# Shaping a minibinder against a DNA replication protein

One lysine stands out in this binding site, a positive charge among acidic, polar and hydrophobic residues. It belongs to a DNA replication protein from Alphaproteobacteria, the target of a 90-residue helical minibinder.

Target sequence: MTAVQIPFNIPVREAFNAEDYLVTASNVEAVNWIDRWPDWRGVHCTILYGTRGCGKTHLSHVWQQKTGAKYGDLTQITTADLDQMPACLVLEDVDGLLTDIEQQEMLFHLYNWQKEKGGSLLLTAAQHPKHWSLSLPDLQSRMLAAISIEIGAPDDELLAAVIVKQFTDRQITVPQEVVNYLMLRIERSFAAARDIVSRIDTLALSRQRKITVPLVRNLLDDLPENEV

Starting binder sequence: QNFMEMVAQSEVLNTFEMLIAQVLLQALKKRHRAGLDREKIIEDLKKLIAAFDRSIKIRRERGVDENEKEFKLALYTHRELKKALAEVES

Here is the predicted structure of the unmutated complex.
């Protein structure tokens, strides 16, 4: 990745609104654990890990809204900041930062400070902490003692439900067979789903007709894909 | 057949049907905040809850492990539906 993208504009808007979040089999364990706070069974530190796009950032915002947690930047926090740390703290994408010993030492101090003060710490990462090549043994032992929960990748069921949600948000009734048909014909991405729902909305409005497979098939067959 | 009926008629809800129930719940919450059709919202929430009651009961009768992720999803969604009904009725 060559540039910092704000990829979360789309997932951030949907992810930051708890009412718009869809809980799936791949994330329900993490959702339930976050909902248990403050009863984390005597552990003050939780690590949510998974590939980019799995929903880590959304779930950290759900926890932040529940707890009033602050988002910390491990590269900017100093030891002078420790006595001003909030009771609940979120640190995102920590495994990318922990190749630097200074960040490892700071995370070790934050972990201990939050534990001592009865606070809570939520970390997000790409991988389980057993795969973080940590050089500080005391930090390694603390990270392995934390609760680590994987968030799995999105699947076809989630994409299909997002299609239905987008029609529902536009107050458009769509038959299940149309959703099934779209899943066979469109690119399996949230961007493609958003685009095709918008096109169908425009078509249904202009013809004042209910949305059916024949109607949608005609739209997809007539699309000027690059006008090649 | 609309999505409310799809969920309401299902014997044992699959993952997609549980996700659709969440979409429907989100829509019902938006209508409630807009002050629309309180009685219809209650009716629809009760239909969704009944479908989850049935699905959970059948899964338990079949001995499905409640720690299985799809079962956890059913239990989670059921709880959220009940919370919404209680909120609307208050």

That lysine, Lys165, sits on a target helix met by the binder's helices 1 and 2. Helix 2 also reaches the target loop from Tyr21 to Ala25, while helix 4 meets that loop and the helix after it. All structures and effects on binding are computed rather than measured, each verdict resting on how a structure prediction model rates the interface.

Mutations are always in the binder, and each trial is built on and compared with the best design so far, initially the starting sequence.

## Trial 1: F3L + Q26K

Phe3 in helix 1 rests against the target's Val164 and Gln176. Gln26 in helix 2 hydrogen-bonds to the target's Lys165 and its backbone at Glu19 and Tyr21. Predicted binding is weaker. Leu3 only grazes the target, while Lys26 keeps the Tyr21 bond but loses the others. Leucine may lack the ring's reach, though this trial cannot separate the mutations.

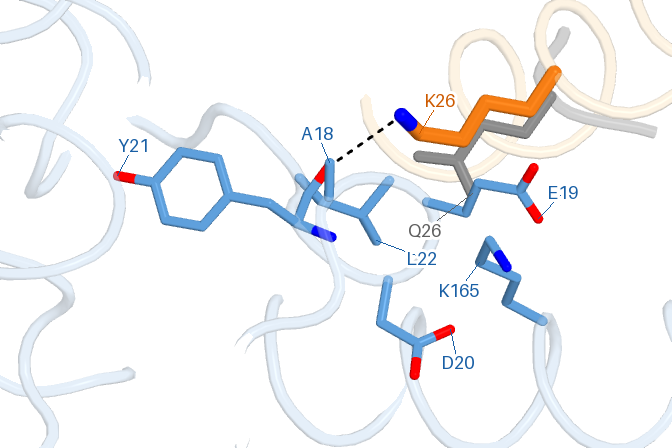
Q26K near target Glu19, Tyr21 and Lys165, with the old side chain gray, the new one orange and target residues blue. Only one of the repeated predictions is pictured each time, with dashes for its possible hydrogen bonds; the text goes by what most predictions agree on, which may be fewer bonds.

## Trial 2: V23M + Q26K

The same lysine substitution accompanies a change at helix 2's Val23, which nestles among target Leu22, Val164, Lys165 and Thr168. The pair gives much weaker predicted binding. Met23 trades Thr168 for target Ala161, and Lys26 makes no hydrogen bonds to the target. The longer methionine may keep the helix from seating properly.

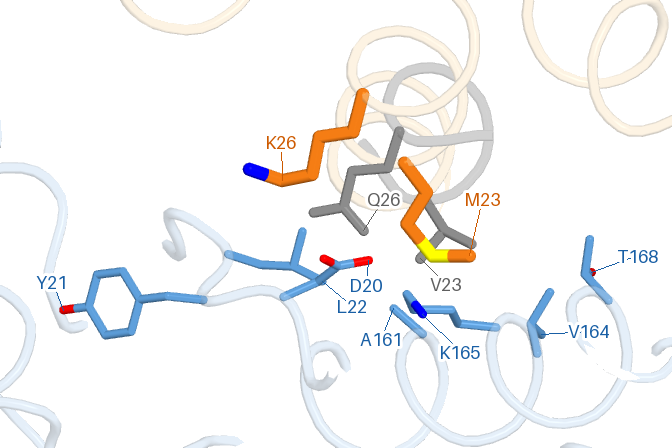
V23M + Q26K beside target Tyr21, Leu22, Val164 and Lys165.

## Trial 3: K72R

Lys72 in helix 4 lies against target Val28. With arginine, predicted binding is about the same. Arg72 leaves the valine and brushes target Glu29 and Asn32, apparently exchanging one modest interaction for another. Lysine stays.

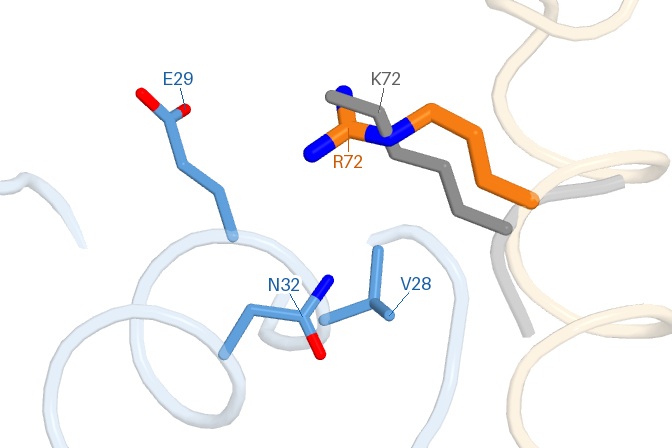
K72R with target Val28, Glu29 and Asn32.

## Trial 4: H32F

His32 in helix 2 has no persistent contact with the target. Predicted binding is essentially unchanged. Phenylalanine finds no partner either, which probably explains the result, and it is not kept.

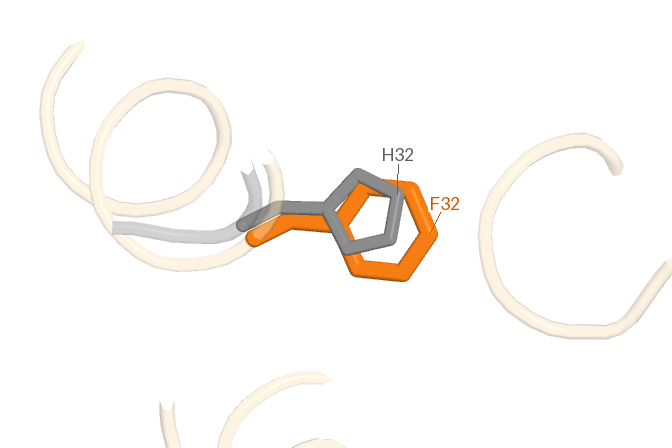
H32F, with no target residue near enough to draw.

## Trial 5: Q26E

This mutation puts an acid in place of the binder amide that bonds to target Glu19, Tyr21 and Lys165. Predicted binding holds roughly level, so glutamine remains. Glu26 has no stable target contact, which suggests that those hydrogen bonds bring little net benefit. Polar groups near a surface can often bond just as well to water.

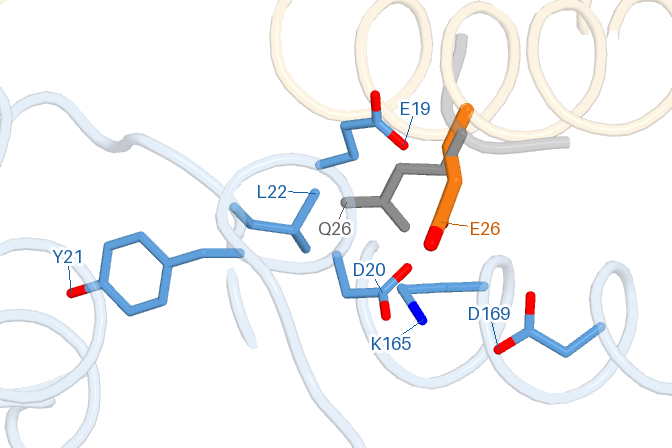
Q26E near target Glu19, Asp20, Tyr21 and Lys165.

## Trial 6: Q26K

Lysine now replaces the binder's hydrogen-bonding Gln26 with no accompanying mutation. There is no appreciable change in predicted binding, and it is not adopted. Lys26 keeps the bonds to the target backbone at Glu19 and Tyr21 but loses the one to Lys165. Since Q26K is tolerated alone, the losses in trials 1 and 2 probably trace to F3L and V23M.

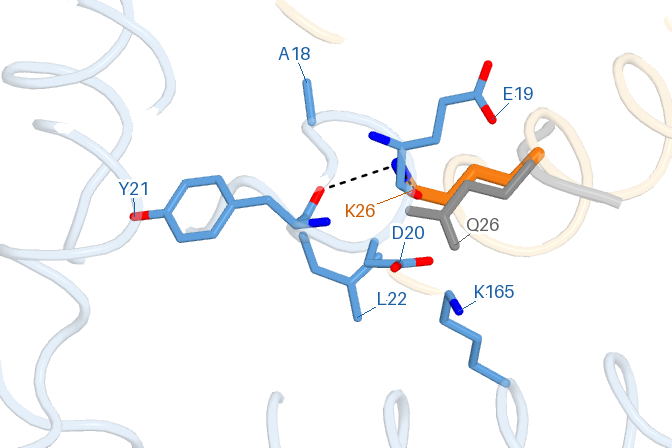
Q26K alongside target Glu19, Tyr21, Leu22 and Lys165.

## Trial 7: L19M + R33L

In helix 2, Leu19 touches target Thr24, Glu157 and Ala161, and Arg33 forms a salt bridge with target Glu19. Predicted binding becomes far weaker. The binder shifts on the target, with Met19 meeting Thr24 and Leu158 and Leu33 left without a partner. The lost charge pair, the more flexible methionine or both could be responsible.

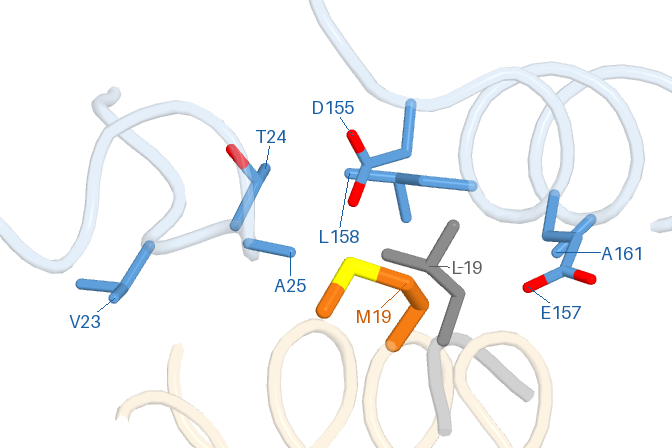
L19M among target Thr24, Glu157, Leu158 and Ala161.

## Trial 8: V23Q

Glutamine replaces the binder valine that sits between target Leu22 and the Lys165 helix. The result is much weaker predicted binding. The binder cannot be placed reliably, so there are no new contacts to interpret. A longer, polar side chain plausibly fits poorly in this largely hydrophobic spot.

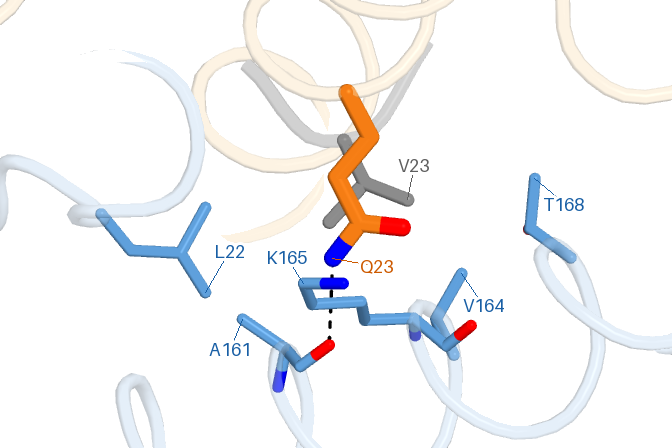
V23Q with target Leu22, Val164, Lys165 and Thr168.

## Trial 9: K72L

The binder's Lys72, which leans on target Val28, becomes leucine. Predicted binding is stronger, and K72L is carried forward. Leu72 touches the same valine, so the gain probably reflects better-matched chemistry. Leucine offers a hydrophobic neighbor a compact hydrocarbon surface without the charge of lysine or arginine.

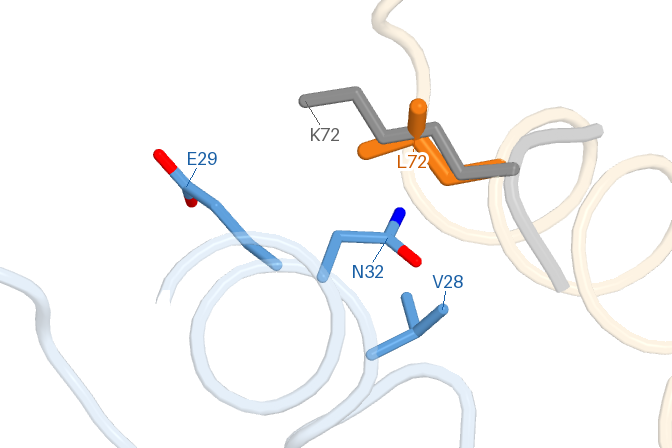
K72L beside target Val28, Glu29 and Asn32.

## Trial 10: L19P + I20M

In helix 2, Leu19 contacts target Thr24, Glu157 and Ala161, while Ile20 covers Ala161 and Val164. Changing both makes predicted binding weaker. Pro19 retains only Thr24, Met20 loses steady contact, and the binder's Thr15 and Phe16 also give up packing. Proline lacks a backbone NH and may distort the helix, although methionine could contribute too.

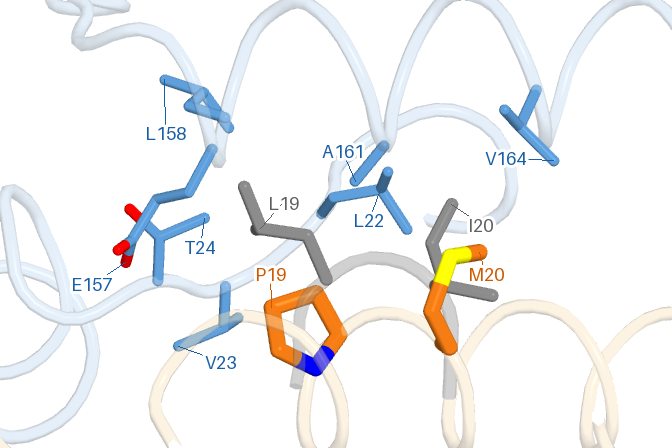
L19P + I20M near target Thr24, Glu157, Ala161 and Val164.

## Trial 11: L19I + L24F

The binder's Leu19 spans target Thr24, Glu157 and Ala161, whereas Leu24, also in helix 2, has no lasting target contact. Predicted binding comes out stronger, and both mutations join K72L in the best design so far.

Ile19 exchanges Glu157 for target Leu22, and Phe24 skims target Thr168. Elsewhere, the binder's Phe3 gains target Val179, and its Thr15 hydrogen-bonds to Glu157. Better hydrophobic seating is a reasonable explanation, but neither mutation can be credited alone.

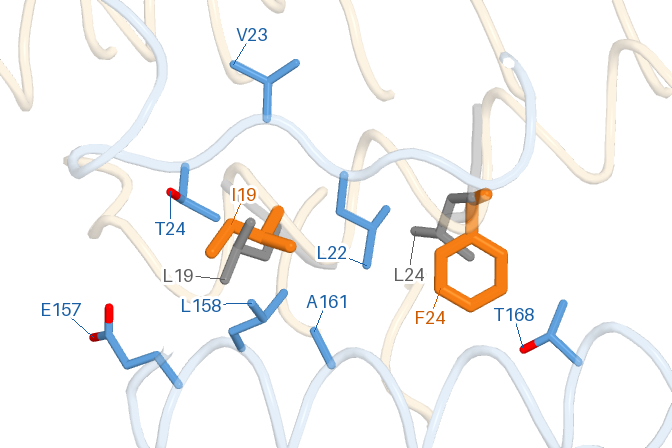
L19I + L24F with target Leu22, Thr24, Ala161 and Thr168.

## Trial 12: F16Q + I20L

Helix 2's Phe16 now lies across target Glu157, Ala160 and Ala161, with Ile20 against Ala161 and Val164. This variant has far weaker predicted binding. Gln16 keeps only Glu157, Leu20 hardly reaches Ala161, and the binder's Phe3 loses its valine partners. The small alanines leave a shallow hydrophobic surface that the new pair probably covers poorly.

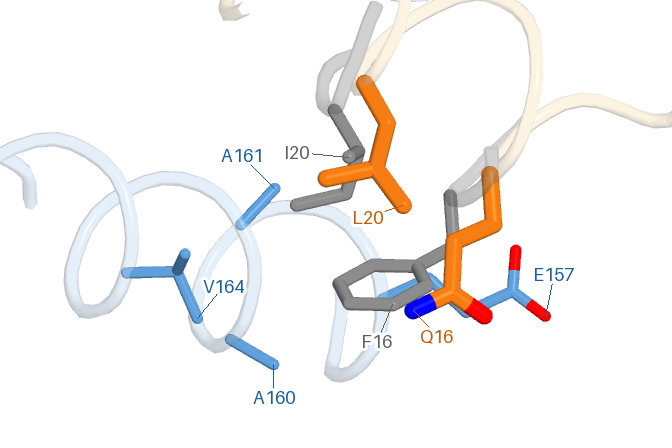
F16Q + I20L facing target Glu157, Ala160, Ala161 and Val164.

## Trial 13: K69F

Lys69 in helix 4 touches target Ala25 and Glu29. With phenylalanine there, predicted binding is weaker. The ring keeps Ala25 but loses Glu29. A flexible, positive side chain likely suits that acidic neighbor better, so removing a charge need not help here as it does at position 72.

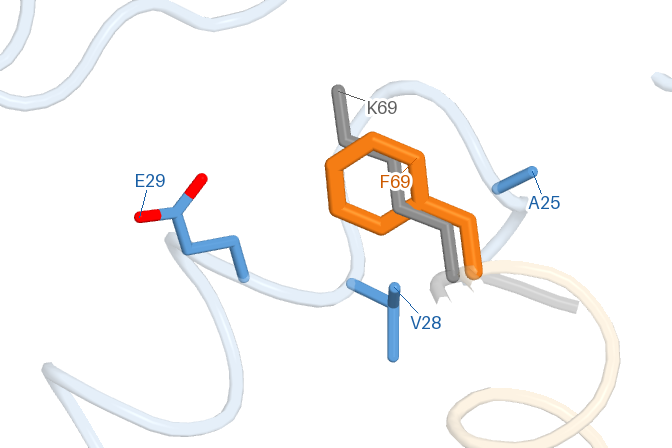
K69F near target Ala25, Val28 and Glu29.

## Trial 14: F16Y + V23I

The binder's Phe16, over target Glu157, Ala160 and Ala161, gains a hydroxyl. Its Val23, against target Leu22, Lys165 and Thr168, gains a carbon. Predicted binding is weaker. Yet Tyr16 adds a hydrogen bond to target Gln176, and Ile23 adds Ala161 and Val164. Meanwhile the binder's Phe3 loses target Val174 and Val179, so the extra bulk may cost packing elsewhere.

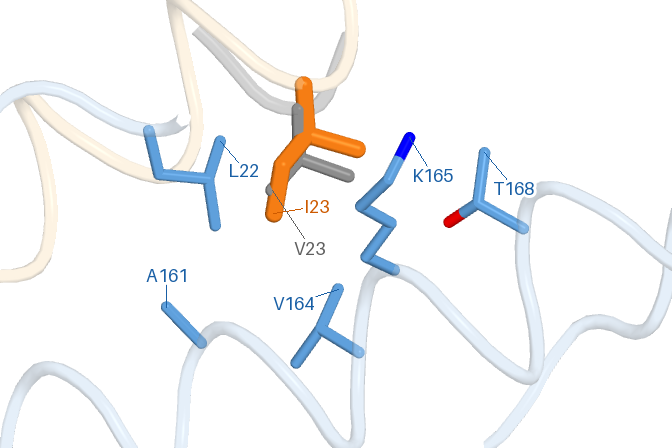
V23I among target Leu22, Ala161, Val164, Lys165 and Thr168.

## Trial 15: Y76N

Tyr76 in helix 4 covers the target's Val23, Val28 and Val31. Asparagine leaves predicted binding weaker. Asn76 hydrogen-bonds to target Asn32 but, of the valines, keeps only Val28. The new bond apparently cannot repay the loss of a broad ring over a hydrophobic patch.

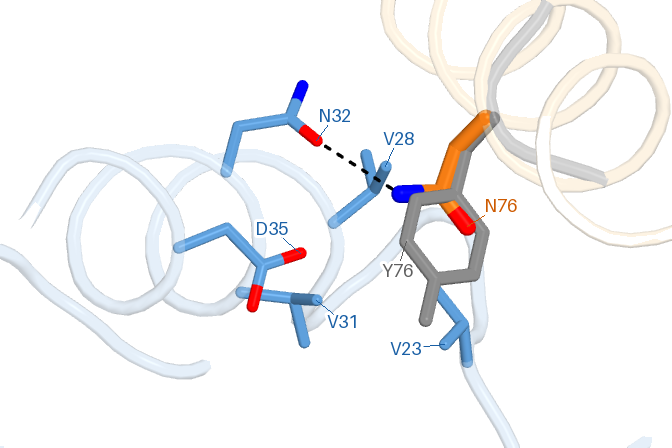
Y76N with target Val23, Val28, Val31 and Asn32.

## Trial 16: V23I + L72A

The binder's Val23 meets target Leu22, Lys165 and Thr168, and its Leu72 meets target Val28. Together the mutations make predicted binding much weaker. Ile23 swaps Leu22 for target Ala161, and Ala72 scarcely reaches Val28. Alanine is probably too short, but V23I is never tested alone, so its share is uncertain.

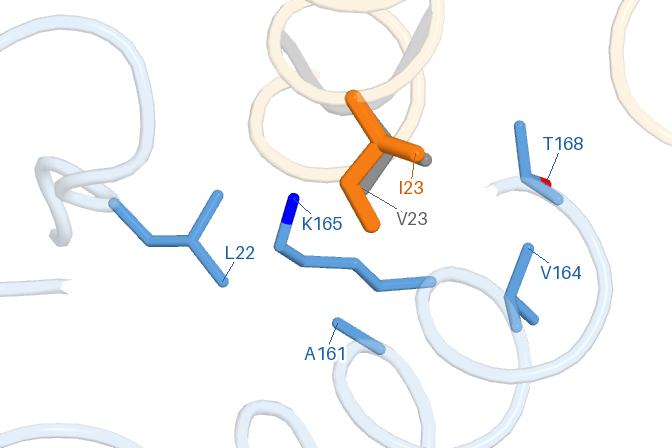
V23I beside target Leu22, Ala161, Lys165 and Thr168.

## Trial 17: N2S

Asn2, in the binder's opening loop, touches target Thr173. Predicted binding stays much the same, and asparagine is retained. Ser2 instead makes a backbone hydrogen bond with target Gln176, suggesting that this chain end can accommodate either arrangement.

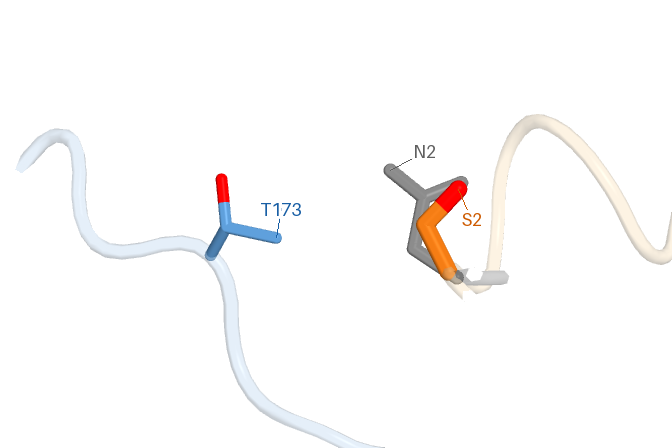
N2S next to target Thr173.

## Trial 18: F3R + F16L

The binder's Phe3 sits among target Val164, Val174, Gln176 and Val179, and its Phe16 covers target Glu157, Ala160 and Ala161. Without these rings, predicted binding is far weaker. Arg3 finds no stable contact, and Leu16 keeps only Glu157. A charge probably suits the valine patch poorly, and leucine may be too small to cover the alanines, though the effects are not separated.

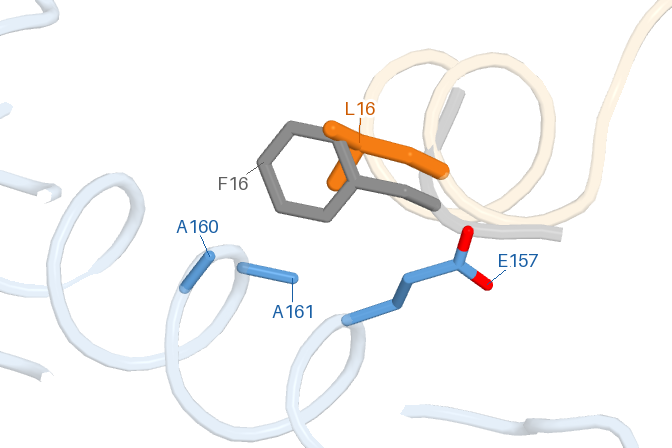
F16L facing target Glu157, Ala160 and Ala161.

## What this target wants from a binder

The best design overall comes from trial 11 and carries L19I + L24F + K72L. Its predicted binding is stronger than that of the starting design, and its interface is modelled with confidence.

Final sequence: QNFMEMVAQSEVLNTFEMIIAQVFLQALKKRHRAGLDREKIIEDLKKLIAAFDRSIKIRRERGVDENEKEFLLALYTHRELKKALAEVES

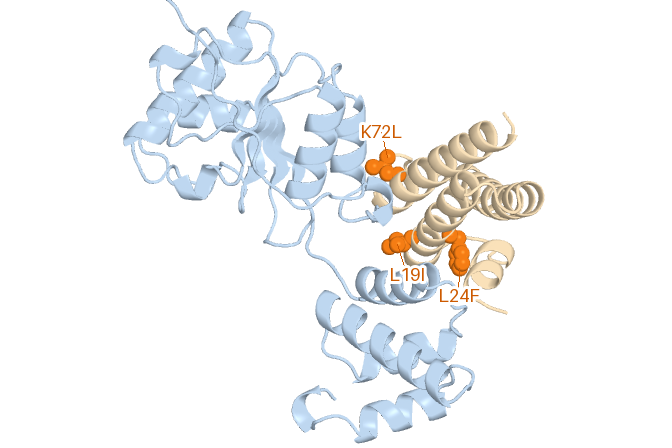
The final complex, with the target pale blue, the binder pale orange and side chains that differ from the start as orange spheres.

The predictions favor closely fitted hydrophobic side chains. Along the target's Lys165 helix and the valines beyond it, they favor phenylalanine at binder positions 3 and 16, isoleucine at 20 and a compact valine at 23. The binder's Ile19 and Phe24 are favored as a pair. Most of this evidence comes from double mutations, so individual preferences remain tentative. Single mutations give clearer support on helix 4, for leucine at 72 against target Val28, tyrosine at 76 over the neighboring valines, and lysine at 69 beside target Glu29.

Binder positions 2, 26 and 32 tolerate the single substitutions tried, without gain. The salt bridge from binder Arg33 to target Glu19 may be worth preserving, though its role is not isolated. The predictions argue against proline within helix 2, longer or polar residues at 23, and shrinking the hydrophobic anchors or trading their packing for a new hydrogen bond.